# Shaping a nanobody against a DUF971 protein

Our target is a DUF971 domain-containing protein from a Dehalococcoidia bacterium: MPHDNTISAIALNDGAVTITWADDTVSTLSAQYLRVNCACAECVEEWTNRKLLDPATVPTNLQAEDYLMVGKYAVQFLWSDGHYTGIYPFDMLRSLVDRQAASG

Our starting binder is a 124-residue nanobody: DVQLVESGGGLVQPGGSLRLSCAYSGSVSKIKIIDWYRQAPGKERELVAGIQRLRRYGADSTNYADSVKGRFTISRDSAKNTVYLQMNSLKPEDTAVYYCNAVAMTSRGIGPYWGQGTQVTVSS

Here is the predicted structure of the unmutated complex.
């Protein structure tokens, strides 16, 4: 069965992104955490998956400045450090939520 | 969508000054960042300076490549829908095609729109 991680709403909070899923559950992700985990070609080498982004360069006060839904399957964010090339599939966002919860 | 037209390039002697203009039009309210890039022959395109409008405080954030800090100044005139790059103390190493780039929130996504470029040549 396909996993349905449809997102119904996104809110941009101080230093955080709040996701409302289609089943009405709510998840909150730190903006810094999302930014550090960007998988775009500027942040991760496509062939090797080597991390190109140095996490130390991501400010602790990073903000999500804006977002757009990409089709019905992903979110694109504009960050306060000017980065915008990251596209986060809904399944990826669910995985990041699970990983953030396990860490802490 | 967004259109960008650069102007102000030319030939200048070392130590001289030029002011580049990037006039933007179309979905102007959706533009969040205007950057200047440059590309010298045989080199990759590099960021020179950028100006980003931050939603939380209504202020612009500016940034500069280390190679141009103290010599170049980026500024915005919102009434004229234009971003300027004031380039002082020009060096031969500044010779390049300068491109204006806008990052905008449009119906086609968050992404870049590029101008056609303007040539700057610093030569004695």
């Amino acid at each position: 069965m396909p996993h349905d991680n449809t997102i119904s709403a996104i809110a941009l909070n101080d230093g955080a992104v709040t996701i409302t899923w289609a089943d009405d559950t709510v998840s909150t992700l730190s903006a810094q955490y999302l930014r550090v985990n960007c998988a775009c070609a500027e942040c991760v080498e496509e062939w090797t998956n080597r991390k190109l982004l140095d996490p130390a360069t991501v400010p602790t006060n990073l903000q999500a400045e804006d977002y757009l839904m990409v089709g019905k399957y992903a979110v694109q964010f504009l960050w306060s450090d000017g980065h915008y090339t990251g596209i986060y599939p809904f399944d990826m966002l669910r995985s990041l939520v699970d990983r953030q919860a396990a860490s802490g | 969508d967004v259109q960008l037209v650069e102007s102000g390039g030319g030939l200048v002697q070392p130590g001289g000054s030029l002011r580049l203009s990037c006039a933007y039009s179309g979905s102007v309210s959706k533009i969040k960042i205007i950057d200047w890039y440059r590309q010298a022959p045989g080199k990759e395109r590099e960021l020179v300076a950028g100006i980003q409008r931050l939603r939380r405080y209504g202020a612009d954030s500016t940034n500069y490549a280390d190679s141009v800090k103290g010599r170049f100044t980026i500024s915005r005139d919102s009434a004229k829908n234009t971003v300027y790059l004031q380039m002082n103390s020009l060096k031969p190493e500044d010779t390049a095609v300068y491109y204006c780039n806008a990052v905008a929130m449009t119906s086609r996504g968050i992404g870049p729109y590029w101008g056609q470029g303007t040539q700057v040549t610093v030569s004695s």

The site combines target strand residues, including Leu12, Glu65 to Leu68 and Gln76 to Leu78, with loop residues such as Asp14, Gln63, Ser80 to Gly82 and Tyr84. Numbering runs sequentially along each chain, without an antibody scheme. Every structure and outcome here is computed rather than measured.

## CDR3 beside target Tyr84

We begin with glycine 111 to tryptophan. The glycine only grazes target Tyr84. In this mutant, predicted binding is enhanced, and we keep the substitution. The tryptophan makes no lasting target contact, so the contacts don't explain the gain.

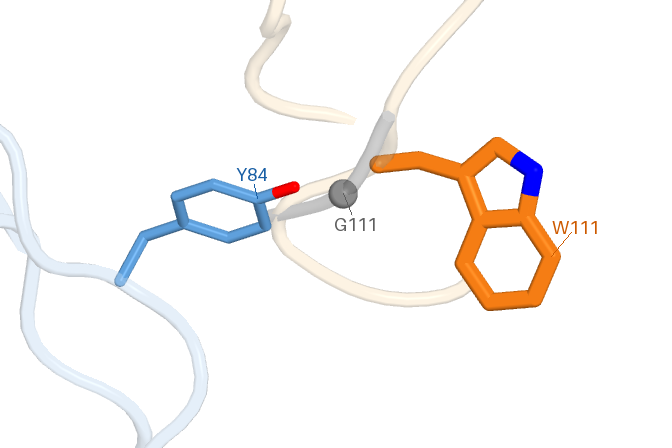
Glycine 111 to tryptophan near target Tyr84, with the old residue gray, the new one orange and the target blue. Dashes in these pictures mark polar contacts in a single prediction; some don't hold up in repeat predictions, and the text doesn't count them.

## CDR2, CDR3 and the target's strands

Next come glutamine 52 to methionine and leucine 54 to aspartate. The glutamine hydrogen-bonds to the target backbone at Trp79 and Gly82, while the leucine rests against Glu65 and Ser80. I'd call this pair a loser for predicted binding. Methionine lacks those bonds, and aspartate puts a negative charge beside target Glu65. Either could hurt.

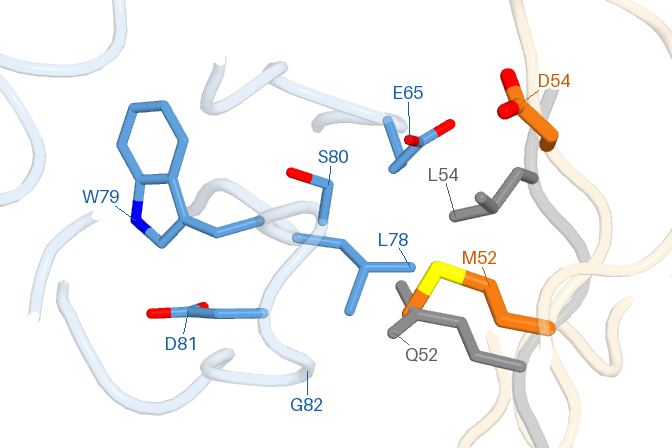
Glutamine 52 to methionine and leucine 54 to aspartate, near target Glu65 and Leu78 to Gly82.

Round three tries glutamine 52 to arginine, arginine 108 to histidine and isoleucine 110 to methionine. The glutamine makes its backbone bonds, and the arginine has no regular partner. The isoleucine nestles among target Leu68, Gln76, Phe77, Leu78 and Tyr84, its backbone bonding to Gln76. Against the best design so far, this variant loses heavily on predicted affinity. It cannot be placed reliably, leaving the cause open.

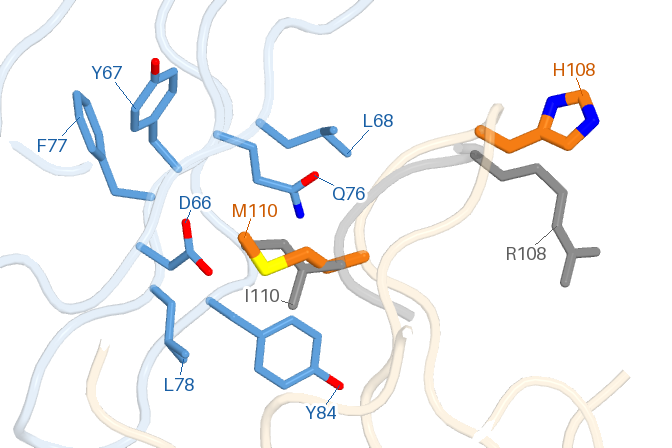
Isoleucine 110 to methionine and arginine 108 to histidine, near target Leu68, Phe77 and Tyr84.

Now take leucine 54 to lysine alone, replacing the leucine against target Glu65 and Ser80. Assuming the binder acquires it, the complex is expected to be about as stable as before, so leucine stays. Lysine forms a salt bridge with target Glu65, but binder Gln52 loses its bond to Gly82, perhaps cancelling the benefit.

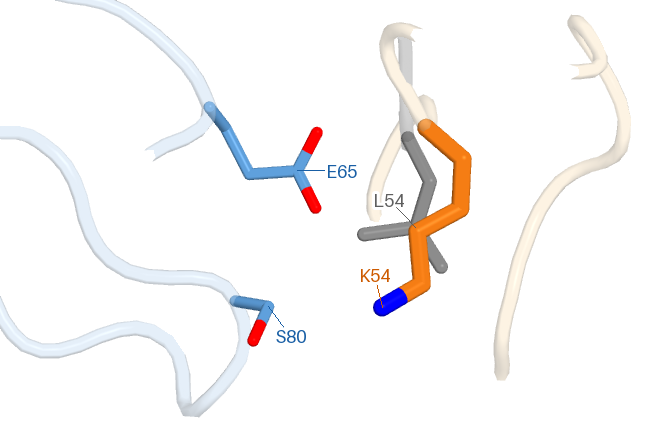
Leucine 54 to lysine, near target Glu65 and Ser80.

Round five combines glutamine 52 to glycine, arginine 55 to tyrosine and tyrosine 57 to tryptophan. On the target, the glutamine bonds to Trp79 and Gly82, the arginine's backbone bonds to Glu65, and the tyrosine brushes Gln63. This variant is predicted to associate far less readily. No dependable complex emerges to show why.

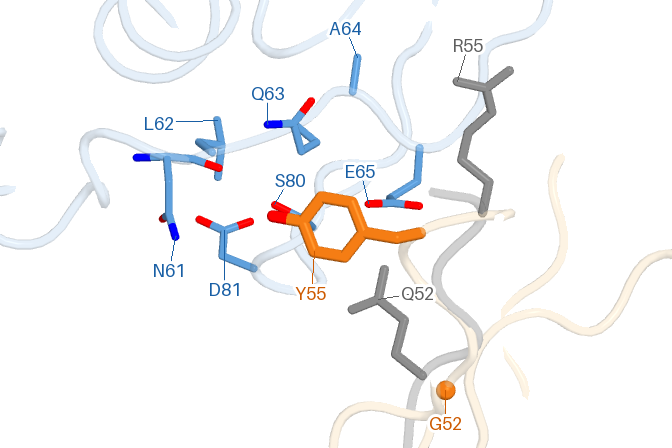
Arginine 55 to tyrosine and glutamine 52 to glycine, overlaid on the earlier pose near target Gln63, Glu65 and Ser80.

Then we try leucine 54 to threonine, threonine 106 to isoleucine and isoleucine 110 to leucine. The original residues respectively meet target Glu65 and Ser80, skim Leu68, and cover the hydrophobic patch around Phe77. The modelled interface is plausibly much less stable. Its geometry is uncertain, though the patch may be sensitive to side-chain shape.

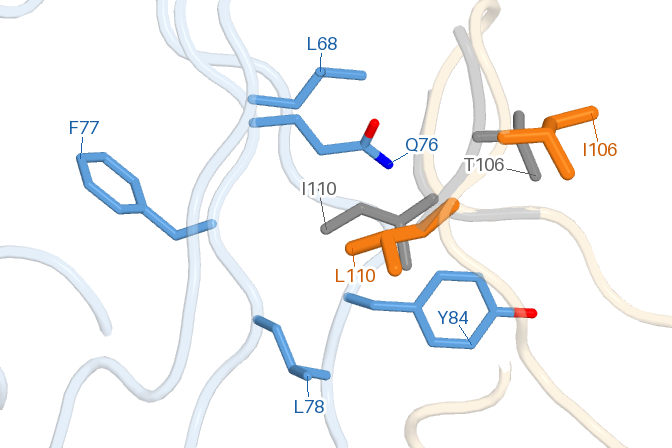
Isoleucine 110 to leucine and threonine 106 to isoleucine, near target Leu68, Phe77 and Leu78.

Round seven brings arginine 53 to valine, leucine 54 to threonine and proline 112 to phenylalanine. The arginine grazes target Glu65, the leucine lies against Glu65 and Ser80, and the proline brushes Tyr84. Predicted binding is greatly diminished. Without a trustworthy structure, we cannot assign a cause.

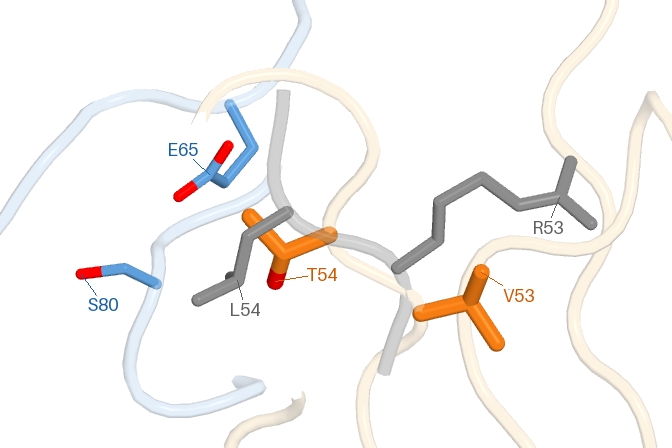
Leucine 54 to threonine and arginine 53 to valine, near target Glu65 and Ser80.

Now consider arginine 53 to tyrosine, leucine 54 to lysine and tryptophan 111 to leucine. The first two start beside target Glu65, and the tryptophan has no steady partner. I'd call this trio a winner for predicted binding, and all three carry forward. None of the new residues holds a target contact, but binder Arg56 now meets target Leu12 and takes over Arg55's backbone bond to Glu65. The gain may come from CDR2 settling differently.

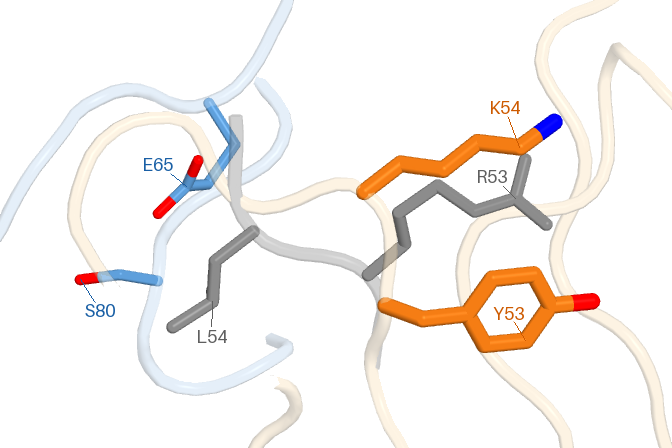
Leucine 54 to lysine and arginine 53 to tyrosine, near target Glu65 and Ser80.

## Around target Gly82, Glu65 and Leu68

Round nine tries isoleucine 33 to leucine, lysine 54 to arginine and threonine 106 to valine. The isoleucine touches target Gly82, the lysine is unengaged, and the threonine skims Leu68. Against the best design so far, this variant loses on predicted affinity. The new arginine forms a salt bridge with target Glu65, but binder Arg56 loses its Leu12 packing and Glu65 bond, possibly a poor trade.

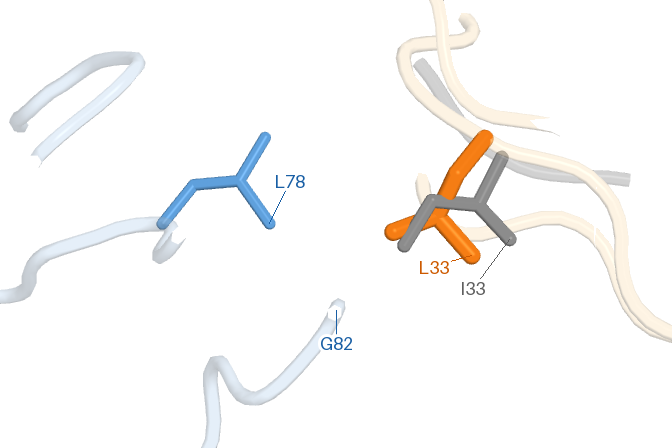
Isoleucine 33 to leucine, near target Leu78 and Gly82.

Next are arginine 55 to lysine, glycine 109 to alanine and isoleucine 110 to serine. The arginine currently pairs with target Glu65, the glycine grazes Leu68 and Gln76, and the isoleucine covers the hydrophobic patch. With these substitutions, the complex is expected to be far less stable. No reliable arrangement emerges, although small, polar serine seems ill suited to that patch.

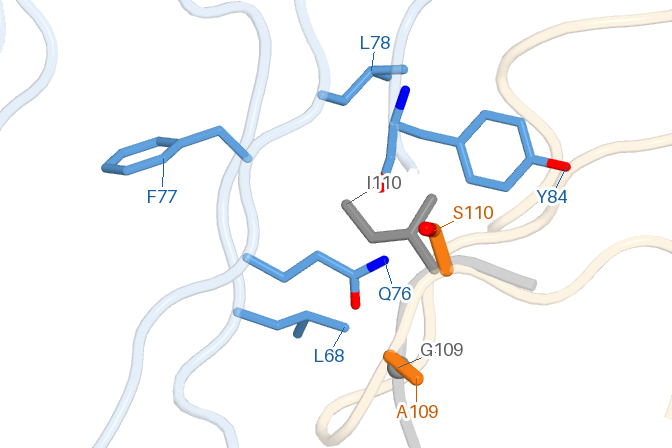
Isoleucine 110 to serine and glycine 109 to alanine, overlaid on the earlier pose near target Leu68, Gln76 and Phe77.

## CDR2 and the target's loops

Round eleven combines valine 28 to threonine, arginine 56 to leucine and tyrosine 57 to leucine. The valine has no steady contact, the arginine engages target Leu12 and Glu65, and the tyrosine meets Asp14 and Gln63. This variant is predicted to associate more readily, and we keep all three. Binder Leu56 now covers target Asp14 and Gln63, while the other two newcomers stay unengaged. Binder Arg55 gains a bond to the backbone of target Leu12, which may contribute.

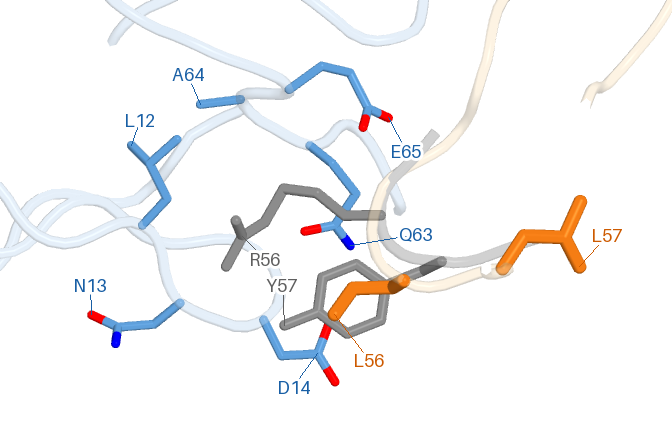
Arginine 56 to leucine and tyrosine 57 to leucine, near target Leu12, Asp14, Gln63 and Glu65.

Then come lysine 30 to serine and glutamine 52 to arginine. The lysine lacks a steady partner, and the glutamine bonds to the backbone of target Trp79. The modelled interface is plausibly more stable, so both carry forward. Serine makes no lasting contact, while arginine bonds to the backbone of target Asp81. Positive charge may suit this acidic neighborhood, but neither substitution is tested alone.

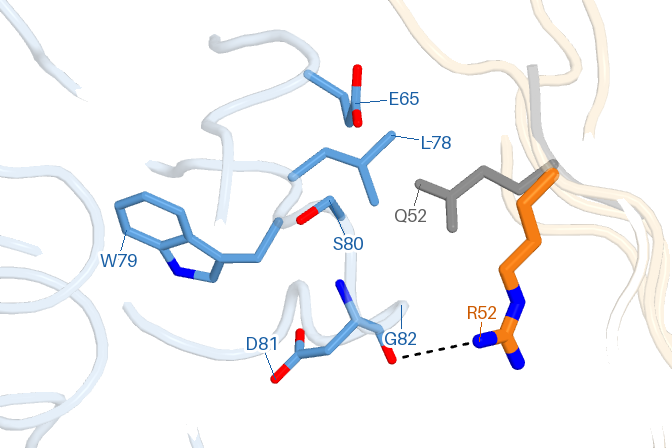
Glutamine 52 to arginine, near target Glu65, Trp79 and Asp81.

Round thirteen tries lysine 54 to histidine and leucine 56 to serine. The lysine now bonds to the backbone of target Ser80, and the leucine covers Asp14 and Gln63. Predicted binding is diminished. Both new residues hydrogen-bond to target Glu65, yet binder Arg55 lets go of Leu12 and Asn13, which probably costs more.

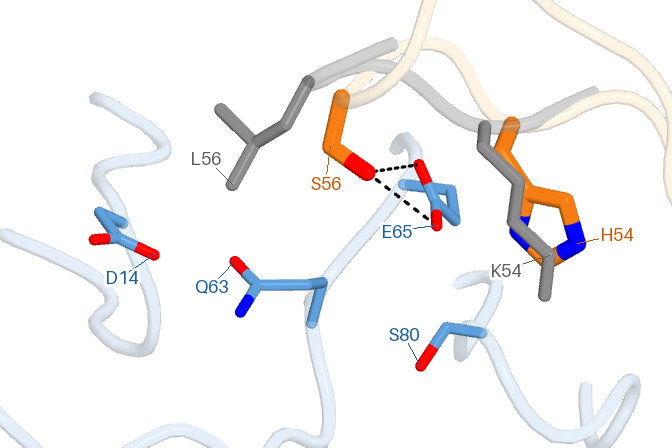
Leucine 56 to serine and lysine 54 to histidine, near target Asp14, Gln63, Glu65 and Ser80.

## From target Leu12 to the hydrophobic patch

Now take arginine 55 to histidine and threonine 106 to leucine. The arginine bonds to the target backbone at Leu12, Asn13 and Ala64, while the threonine skims Leu68. I'd call this a heavy loser for predicted binding. The placement is uncertain, but histidine is probably too short to reproduce those bonds.

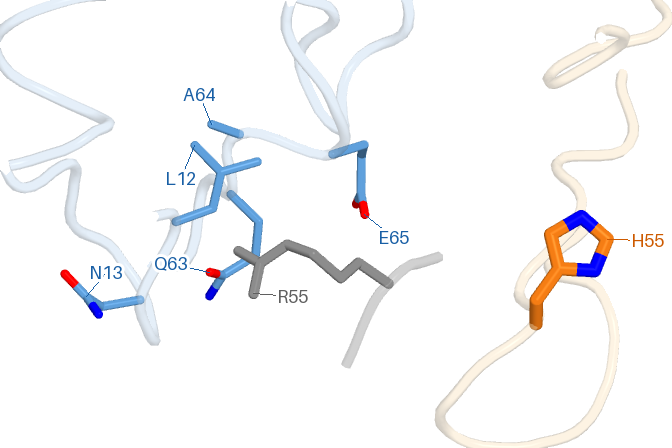
Arginine 55 to histidine, overlaid on the earlier pose near target Leu12, Asn13 and Ala64.

Round fifteen pairs lysine 54 to leucine with isoleucine 110 to asparagine. The lysine bonds to target Ser80, and the isoleucine occupies the hydrophobic patch. Against the best design so far, this variant loses badly on predicted affinity. There is no convincing pose, but earlier designs tolerate leucine at 54, so I suspect the polar asparagine.

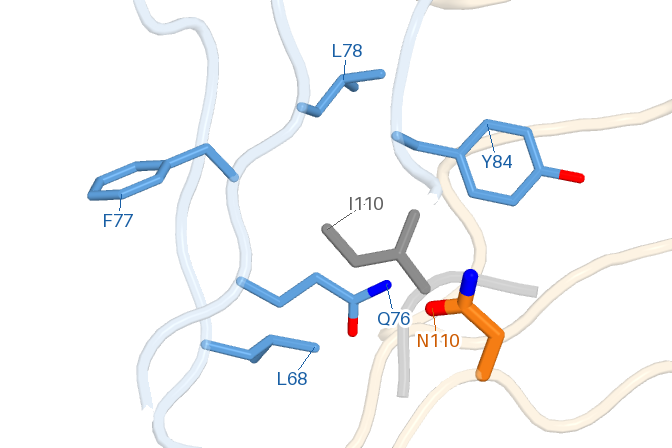
Isoleucine 110 to asparagine, near target Leu68, Phe77 and Tyr84.

Next is isoleucine 33 to leucine alone, where the isoleucine rests on target Gly82. Assuming this substitution, the complex is expected to be about as stable, and isoleucine stays. Leucine lightly touches target Leu78 and Gly82, suggesting some tolerance here.

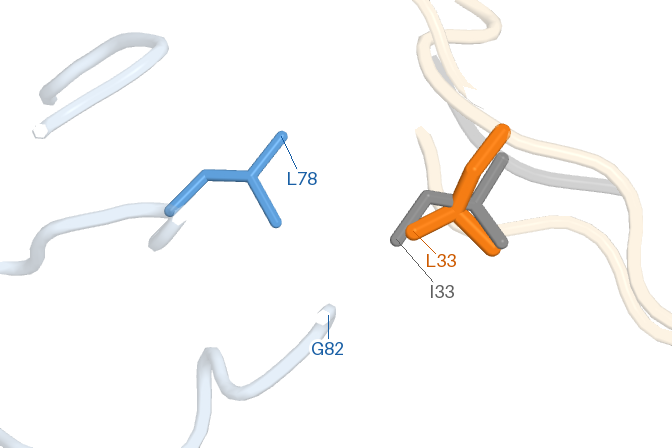
Isoleucine 33 to leucine, beside target Leu78 and Gly82.

Round seventeen isolates arginine 55 to lysine, at the residue bonding to target Leu12, Asn13 and Ala64. This variant is predicted to associate far less readily. Lysine holds no steady contact, and binder Lys54 and Leu56 lose contacts too. Charge alone seems insufficient: arginine's flat guanidinium group can reach several backbone oxygens at once.

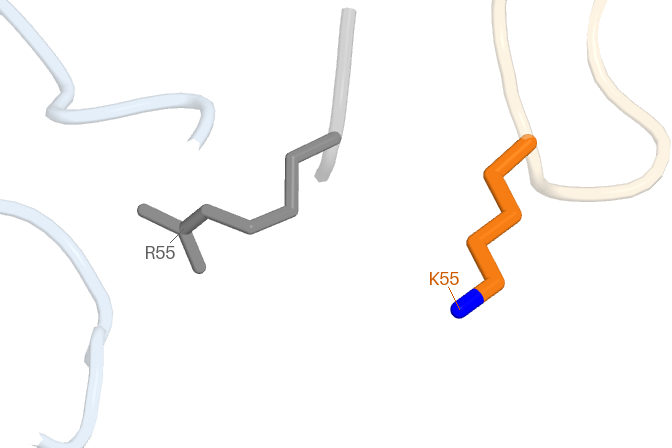
Arginine 55 to lysine, with the earlier binder overlaid on the new pose.

Then we try leucine 56 to arginine, threonine 106 to alanine and isoleucine 110 to methionine. The original residues respectively cover target Asp14 and Gln63, graze Leu68, and fill the hydrophobic patch. The modelled interface is plausibly much less stable. Binder Arg56 bonds to target Leu12, Asn13 and Ala64, while Arg55 loses its hold on Leu12. Methionine reaches target Tyr67 but gives up Leu68. Either rearrangement could be responsible.

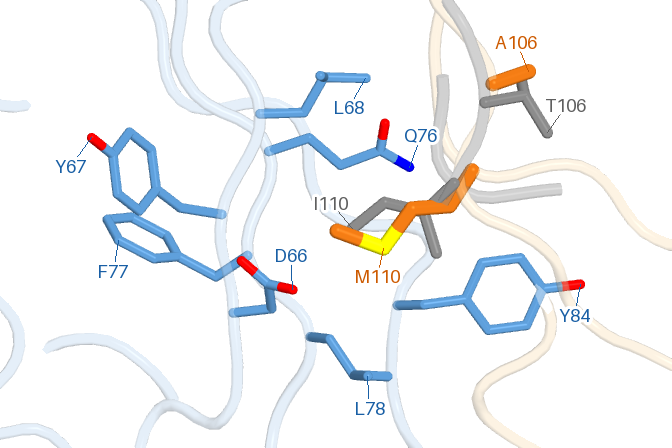
Isoleucine 110 to methionine and threonine 106 to alanine, near target Tyr67, Leu68 and Phe77.

Round nineteen combines isoleucine 33 to tyrosine, leucine 56 to arginine and valine 103 to phenylalanine. The isoleucine touches target Gly82, the leucine Asp14 and Gln63, and the valine Tyr84. Predicted binding is sharply diminished. The aromatic rings might crowd the interface, but no reliable structure confirms that.

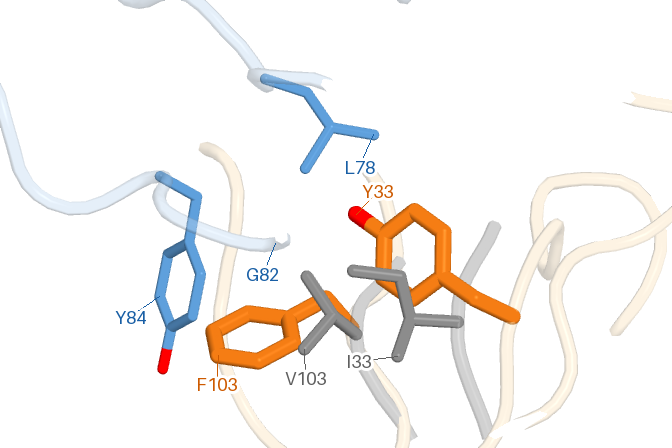
Isoleucine 33 to tyrosine and valine 103 to phenylalanine, overlaid on the earlier pose near target Leu78, Gly82 and Tyr84.

## The whole interface

The best design overall comes from round twelve: DVQLVESGGGLVQPGGSLRLSCAYSGSTSSIKIIDWYRQAPGKERELVAGIRYKRLLGADSTNYADSVKGRFTISRDSAKNTVYLQMNSLKPEDTAVYYCNAVAMTSRGILPYWGQGTQVTVSS

It carries Thr28, Ser30, Arg52, Tyr53, Lys54, Leu56, Leu57 and Leu111. Its interface is confidently modelled, and its predicted binding is far better than the starting design's.

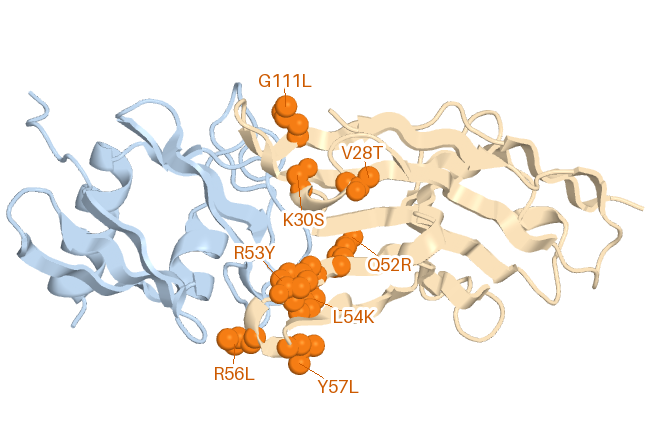
The final complex, with the target pale blue, the binder pale orange and the changed side chains as orange spheres.

So what does this target want? The predictions favor two anchors on the binder. One is arginine at 55, bonding to the target backbone at Leu12, Asn13 and Ala64, where even lysine falls far short. The other is isoleucine at 110, on the hydrophobic patch. Every variant replacing it fares much worse, though each also carries other substitutions.

Around these, the predictions favor arginine at 52 and lysine at 54 along the target's Ser80–Asp81 backbone, and leucine at 56 over Asp14 and Gln63, all adopted in combinations. Binder Lys32 keeps its salt bridge with target Asp66, while the binder's Ile33, Val103, Met105 and Pro112 supply nonpolar packing.

The predictions argue against gaining contacts with target Glu65 at the expense of those with Leu12. More tentatively, they disfavor an acidic residue at binder position 54, polar residues at 110, and bulky rings at 33 and 103.